# Reading a minibinder's interface with a YchJ-like domain

A helical phenylalanine, in the company of tryptophans and tyrosines, marks the binding site on this target, a bacterial YchJ-like middle NTF2-like domain-containing protein.

Target sequence: MPGTNVCWCDSGKPADQCCEAIMSGRTPAPTAEALMRSRYSAFATANAAWLRDSWHPDTRPANTSVDASVRWIGLRIAATSDGGADDETGTVEFIARCKRGGRAHRMHEISRFSRVNGRWVYVDGDVD

Starting 89-residue minibinder: DEERLSDEERERIGAQLAEAIARGDIRRFKRVMRRAFREASERDLVSIGRRAIRRLRRRGFGGSAKDAFFEASLTLPMSQMYRLLPALQ

Structure prediction before any mutation:
Amino acid sequence: MPGTNVCWCDSGKPADQCCEAIMSGRTPAPTAEALMRSRYSAFATANAAWLRDSWHPDTRPANTSVDASVRWIGLRIAATSDGGADDETGTVEFIARCKRGGRAHRMHEISRFSRVNGRWVYVDGDVD
Amino acid sequence: DEERLSDEERERIGAQLAEAIARGDIRRFKRVMRRAFREASERDLVSIGRRAIRRLRRRGFGGSAKDAFFEASLTLPMSQMYRLLPALQ
Repeated sequence: MPGTNVCWCDSGKPADQCCEAIMSGRTPAPTAEALMRSRYSAFATANAAWLRDSWHPDTRPANTSVDASVRWIGLRIAATSDGGADDETGTVEFIARCKRGGRAHRMHEISRFSRVNGRWVYVDGDVD
Repeated sequence: DEERLSDEERERIGAQLAEAIARGDIRRFKRVMRRAFREASERDLVSIGRRAIRRLRRRGFGGSAKDAFFEASLTLPMSQMYRLLPALQ
């Protein structure tokens, strides 16, 4: 397993009880936050299939390959709005850190999520 | 995945992105990308990004051109940023 036994998304949980369980299909993401964490972990582990499967079909790119030149090194959830187990939509504001060519970078997005066939998927987001 | 834009259109958009990045004009970068996202195929977007990086190299960014392009792309929503990443390879 790349990284550690602790989940890539910095939840503090073991990966097999967190994003690995979700990406493998063993456990559906119970909330928009859980889905967002699993997508971050998919970037960190180059799991292109999970990126495709967790993307709303109307907004999904044709190719969900992950750029191996980018190493994702941390995630922090800043806020959520709705996105709970009984909700149909939600947002997650996050800051992710990565390195490329020895330089550190930040990504800050407020991501929107909705359900498709009962499952949480990523729709789109705003950056600032 | 077919190209939707002519070579001239891709070059023009690439030049606009390079200019915006070189000037630190993030609002213009975002505006150009919004139009490109509406009109360009994913193949066009990669070509546009590569053309922008080439222009940045010639404008004094040299080996930092890809980093400058990547940094600018992080100001876009993940759906757009993701479609540009192949230009960095």

All structures and binding effects here are computed from modelled interfaces, not measured. Substitutions are always in the binder, and each mutant is compared with the current lead, initially the starting design.

## Helices 2 and 4 of the binder

Q: Lys30 only grazes target Val127 and Asp128. Does arginine in its place hurt or help binding?

A: It is predicted to help, and this mutant becomes the current lead. Arginine grazes the same residues, so the contacts do not explain the gain.

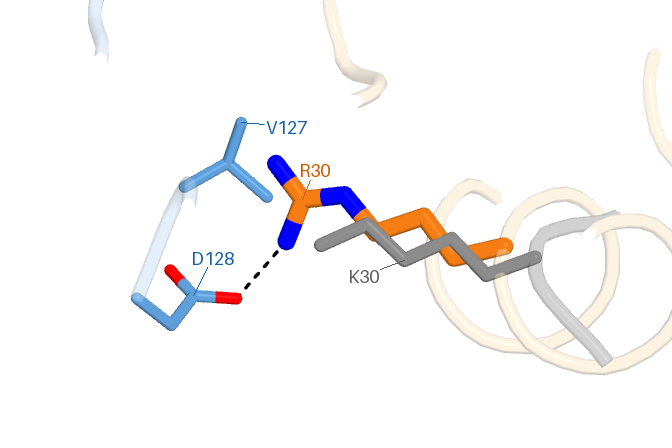
Arginine (orange) in place of Lys30 (gray), with target Val127 and Asp128 in blue. Here and below, any dashes link polar atoms that lie close in one sampled model; the text counts only contacts that most of the models share.

Q: Lys66 brushes target Arg100, and Glu71 rests against target His105. What follows from tyrosine in place of Lys66 and asparagine in place of Glu71?

A: Greatly reduced predicted binding. Both contacts persist and Asn71 adds a hydrogen bond to His105, but binder Ser79 and Arg83 lose hydrogen bonds elsewhere. Neither substitution can be blamed alone.

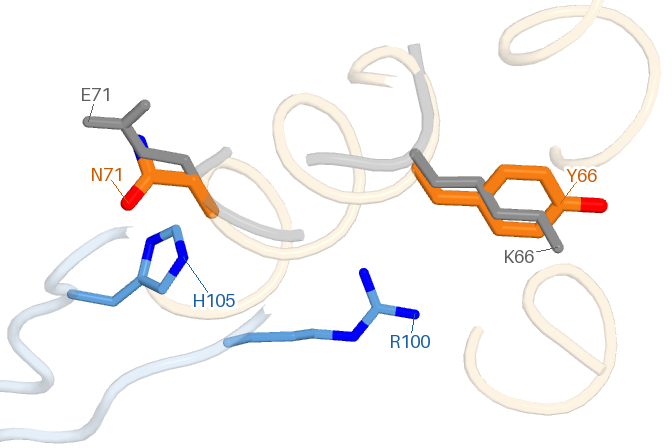
Tyrosine in place of Lys66 and asparagine in place of Glu71, with target Arg100 and His105.

## The surface around target Trp55

Q: Tyr82 lies against target Phe43, Trp55, Pro61, Thr64 and Ser65, hydrogen-bonding to the backbone of the last two. With serine in its place, does the binder hold on more tightly?

A: Seemingly yes, by prediction, and this becomes the current lead. Ser82 keeps only the Trp55 contact. Perhaps the bulky ring costs more in fit than its contacts repay.

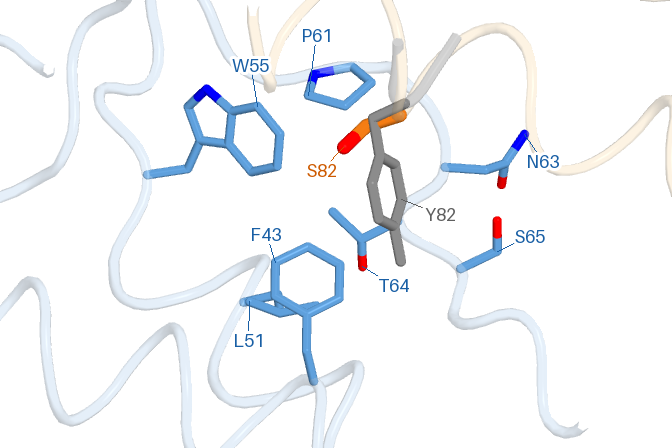
Serine in place of Tyr82, with target Phe43, Trp55, Pro61, Thr64 and Ser65.

Q: Ser82 touches target Trp55. In which direction does asparagine in its place push binding?

A: Downward, in the model. Asn82 adds packing and a backbone hydrogen bond at target Ser65, while binder Glu42 leaves target Pro61 and Ala62. Extra size here may unsettle neighbouring contacts.

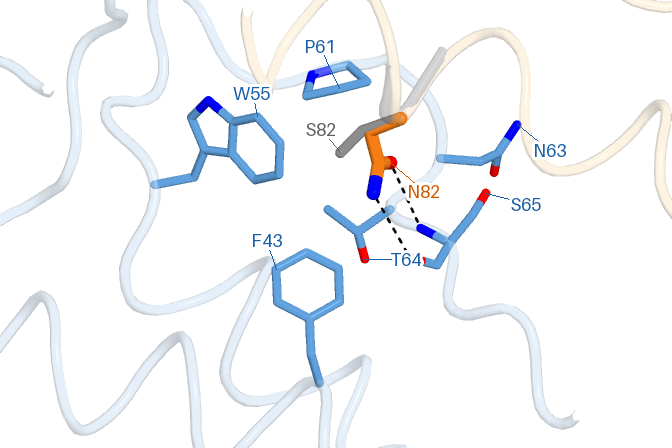
Asparagine in place of Ser82, with target Trp55, Pro61 and Ser65.

## Helices 3, 4 and 5 across the site

Q: Phe70 nestles against target Val70, Cys98, Arg100 and His105. Does aspartate in its place hurt or help?

A: It hurts predicted binding. Asp70 forms a salt bridge with Arg100 but sits near the like-charged target Asp67. That repulsion and the lost aromatic packing probably outweigh the bridge.

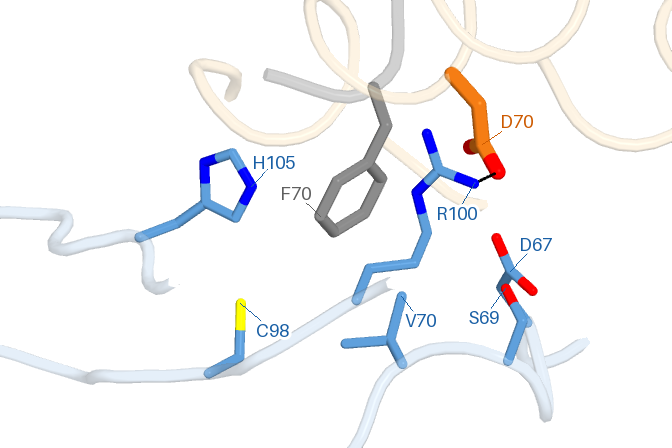
Aspartate in place of Phe70, with target Asp67, Val70, Cys98, Arg100 and His105.

Q: Glu42 lies against target Pro61 and Ala62, hydrogen-bonding to the latter's backbone. What is the consequence of proline in its place?

A: Much weaker modelled binding. The binder shifts, and Pro42 meets target Asn63 instead. Proline cannot reproduce glutamate's contacts and may also distort helix 3.

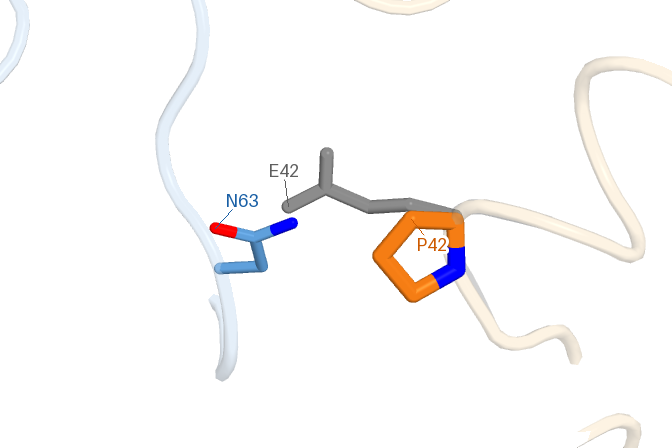
Proline in place of Glu42 near target Asn63, with the old binder laid onto the new pose.

Q: Met78 sits among target Phe43, Met107 and Tyr122, its backbone hydrogen-bonded to target Glu109. With histidine in place of Met78 and valine in place of Glu42, the partner of target Pro61 and Ala62, is the grip tighter?

A: Seemingly not; the predicted grip loosens sharply. His78 keeps methionine's partners and adds hydrogen bonds to target Arg39 and Glu109, while Val42 scarcely reaches the target. A polar ring in a greasy pocket, the loss of glutamate's contacts, or both could be responsible.

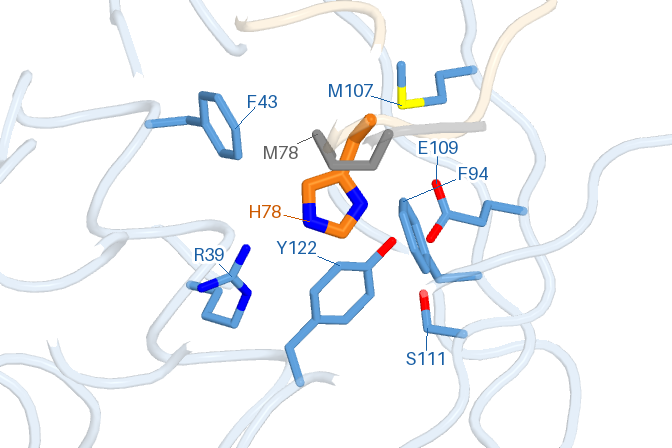
Histidine in place of Met78, with target Arg39, Phe43, Met107, Glu109 and Tyr122.

Q: Glu71 rests on target His105. Which way does arginine in its place push binding?

A: Downward, as computed. Arg71 gives up that contact and approaches target Arg103, so repulsion between positive charges is a likely cause.

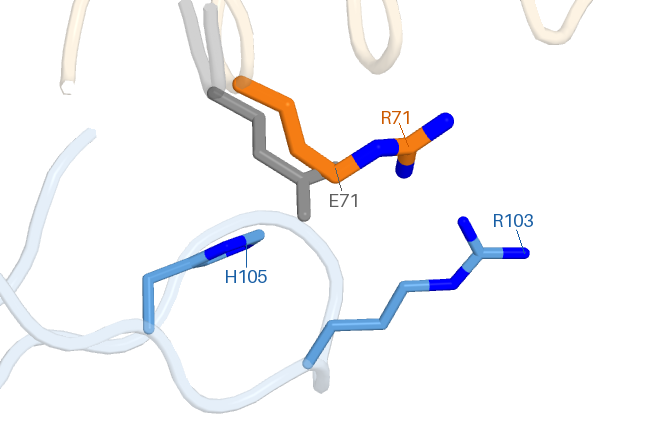
Arginine in place of Glu71, with target Arg103 and His105.

Q: Lys66 just reaches target Arg100. Does arginine in its place hurt or help?

A: It is predicted to hurt. Arg66 stays peripheral, yet the binder shifts and its Glu42 leaves target Pro61 and Ala62. The local contacts do not show why.

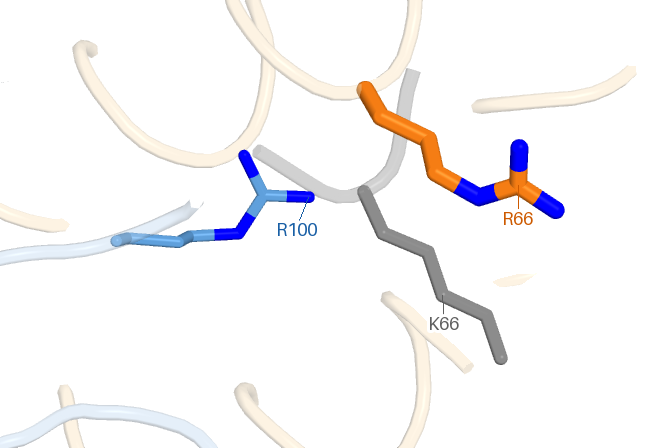
Arginine in place of Lys66, with target Arg100.

Q: Leu74 leans on target His105 and Met107. What does tyrosine in its place mean for binding?

A: A large predicted reduction. Tyr74 keeps both partners and reaches target Cys98, which binder Phe70 no longer touches. The larger ring may crowd this patch.

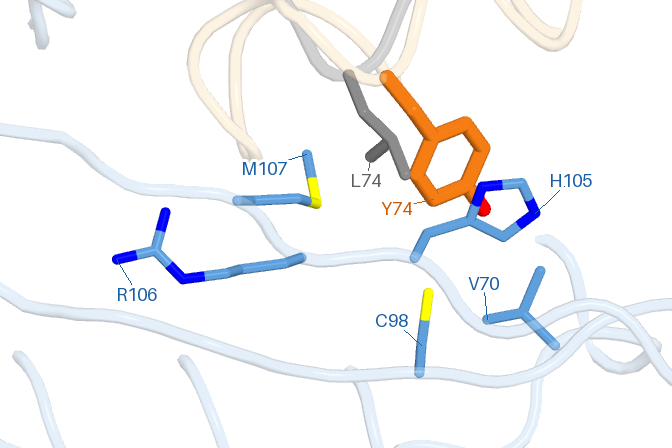
Tyrosine in place of Leu74, with target Cys98, His105 and Met107.

Q: Glu42 engages target Pro61 and Ala62, while Leu88 skims target Asp67 and Arg100. Does alanine in place of each tighten the hold?

A: Seemingly not; the modelled hold loosens. Ala42 merely brushes target Asn63, and Ala88 brushes Arg100. Losing glutamate's contacts is a plausible cause, though the substitutions are not separated.

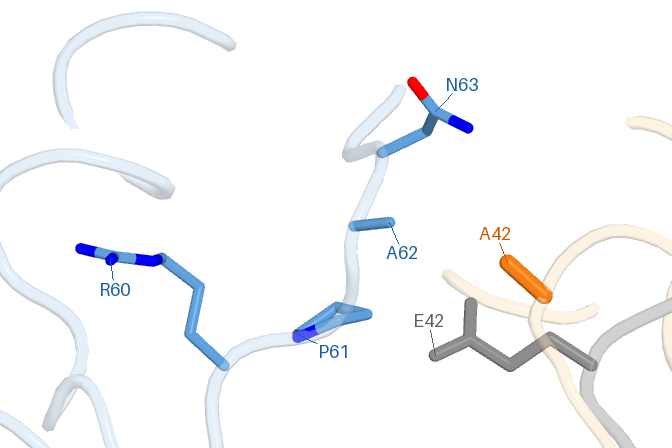
Alanine in place of Glu42, with target Arg60, Pro61, Ala62 and Asn63.

Q: Met78 occupies the pocket of target Phe43, Met107 and Tyr122. In which direction does arginine in its place move binding?

A: Steeply downward, by prediction. The binder cannot be placed reliably, so no new contacts can be read. Burying a charge among these largely nonpolar side chains is probably too costly.

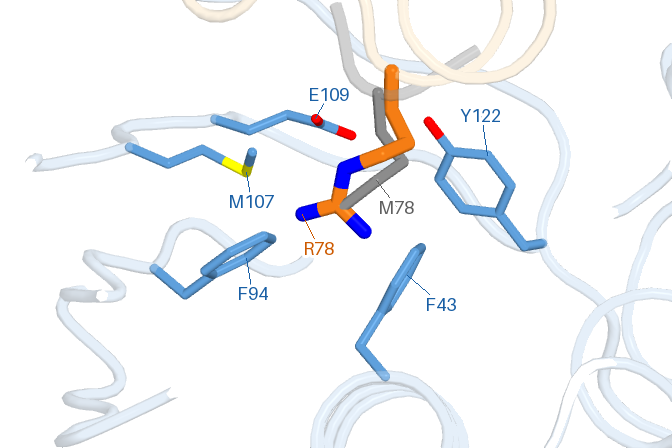
Arginine in place of Met78, with target Phe43, Phe94, Met107, Glu109 and Tyr122.

Q: Glu42 meets the target loop at Pro61 and Ala62. Does phenylalanine in its place hurt or help?

A: It hurts computed binding badly. The binder shifts, and Phe42 only grazes target Asn63. Like proline, valine and alanine, it misses Pro61, suggesting that this loop suits a long, flexible, polar side chain.

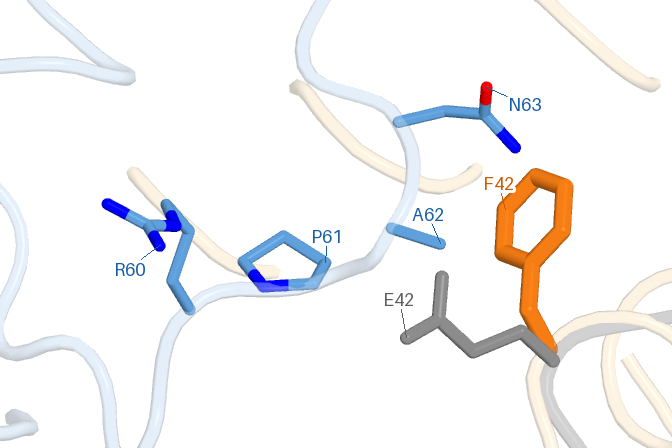
Phenylalanine in place of Glu42, with target Arg60, Pro61, Ala62 and Asn63.

Q: Binder Asp67 forms a salt bridge with target Arg100, and Thr75 skims target Val127. What follows from glutamine in place of Asp67 and serine in place of Thr75?

A: Enhanced predicted binding, and both substitutions enter the current lead. Gln67 hydrogen-bonds to target Arg100 and His105, Ser75 still skims Val127, and binder Met78 gains target Tyr40 and Trp72. This mutant alone cannot assign the credit.

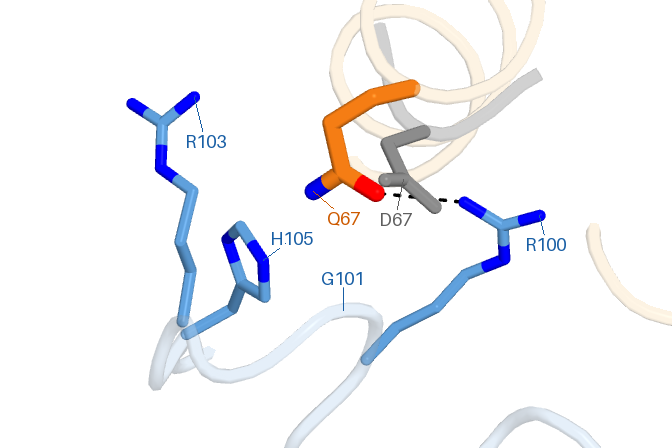
Glutamine in place of binder Asp67, with target Arg100, Arg103 and His105.

Q: Leu74 now rests on target His105, and Ser75 lies at the edge of target Val127. With aspartate in place of Leu74 and alanine in place of Ser75, does the binder hold more tightly?

A: Seemingly not; its predicted grip loosens greatly, and no trustworthy arrangement emerges. Trading leucine's packing for a charge is the likelier cause, but alanine may contribute.

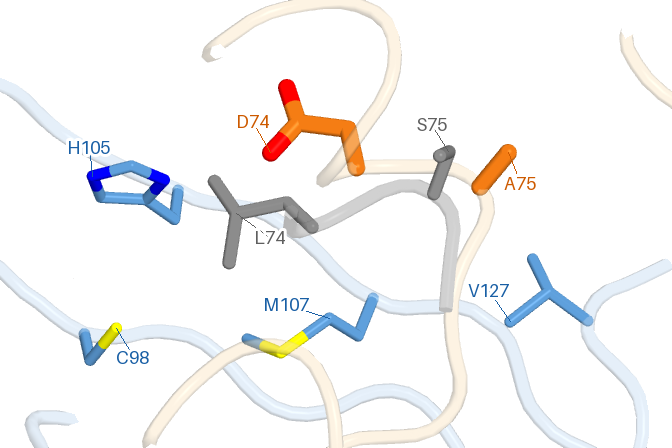
Aspartate in place of Leu74 and alanine in place of Ser75, with target His105, Met107 and Val127.

## Around target Phe43 and Arg100

Q: Ser82 now touches target Phe43. Which way does phenylalanine in place of Ser82 push binding?

A: Downward, in the model, although Phe82 adds target Leu51, Trp55, Pro61 and Thr64. Tyrosine, asparagine and phenylalanine all touch more than serine and fare worse, so a small residue probably lets the binder seat better.

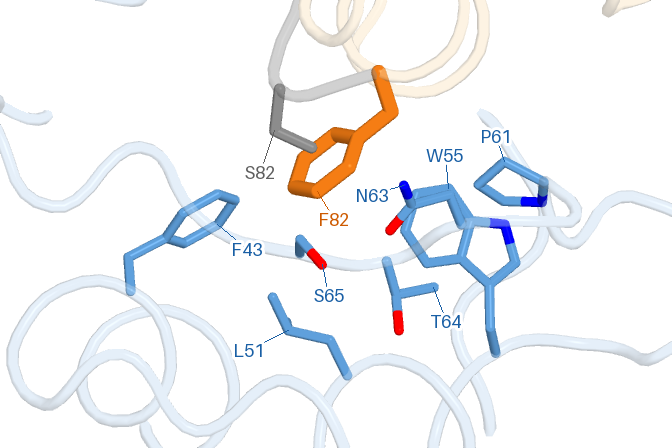
Phenylalanine in place of Ser82, with target Phe43, Leu51, Trp55, Pro61 and Thr64.

Q: Gln67 hydrogen-bonds to target Arg100 and His105. Does aspartate back in its place hurt or help?

A: Neither, by prediction, so the current lead keeps glutamine. The salt bridge with Arg100 returns and seems about as useful. This points to Ser75 as the source of the earlier paired gain, though its faint contact does not explain why.

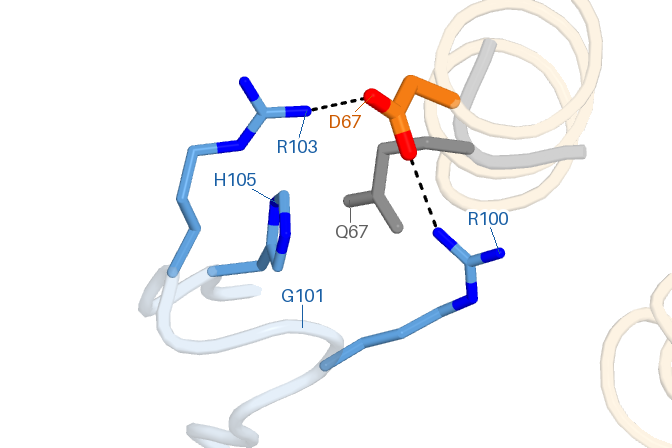
Aspartate in place of Gln67, with target Arg100, Arg103 and His105.

Q: Leu88 lies against target Arg100. What is the consequence of isoleucine in its place?

A: Essentially unaltered predicted binding, and leucine stays. Ile88 keeps the packing, and its backbone adds a hydrogen bond to Arg100. The two similarly sized hydrophobic residues appear interchangeable here.

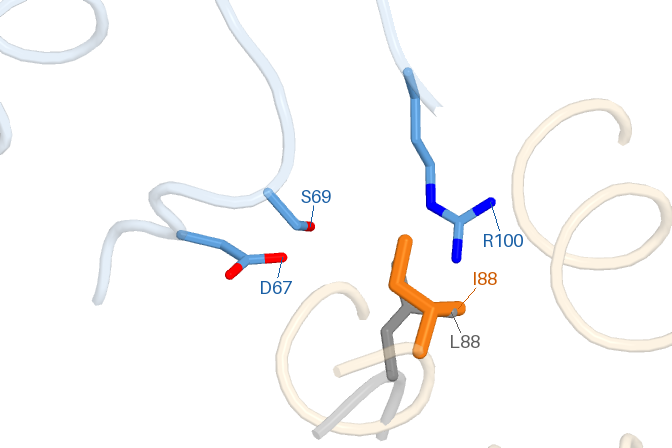
Isoleucine in place of Leu88, with target Asp67, Ser69 and Arg100.

## The whole interface

The best design carries arginine in place of Lys30, glutamine in place of Asp67, serine in place of Thr75 and serine in place of Tyr82. It is predicted to bind far better than the start, with a confidently modelled interface.

Final sequence: DEERLSDEERERIGAQLAEAIARGDIRRFRRVMRRAFREASERDLVSIGRRAIRRLRRRGFGGSAKQAFFEASLSLPMSQMSRLLPALQ

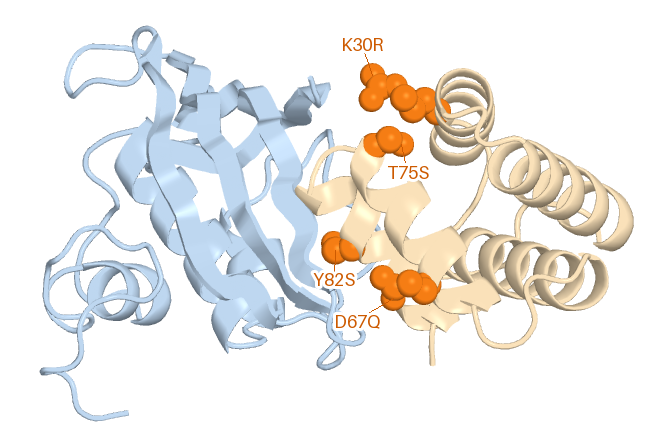
The final complex, with the target pale blue, the binder pale orange and side chains that differ from the start as orange spheres.

The predictions favor a hydrophobic core on the binder: Met78 in the pocket of target Tyr40, Phe43, Trp72, Phe94 and Met107, aromatic Phe70 against target Val70, Arg100 and His105, and medium-sized Leu74 on His105. Around it, they favor binder Glu42 beside target Pro61, binder Glu71 paired with target Arg103, and glutamine or aspartate at binder position 67 facing target Arg100. They also prefer the binder's small Ser82 and, for less evident reasons, its Arg30, Lys66 and probably Ser75.

In the binder, the predictions disfavor arginine at 78 or 71, aspartate at 70 and probably 74, tyrosine at 74, nonpolar replacements at 42 and larger side chains at 82, even when those touch more of the target.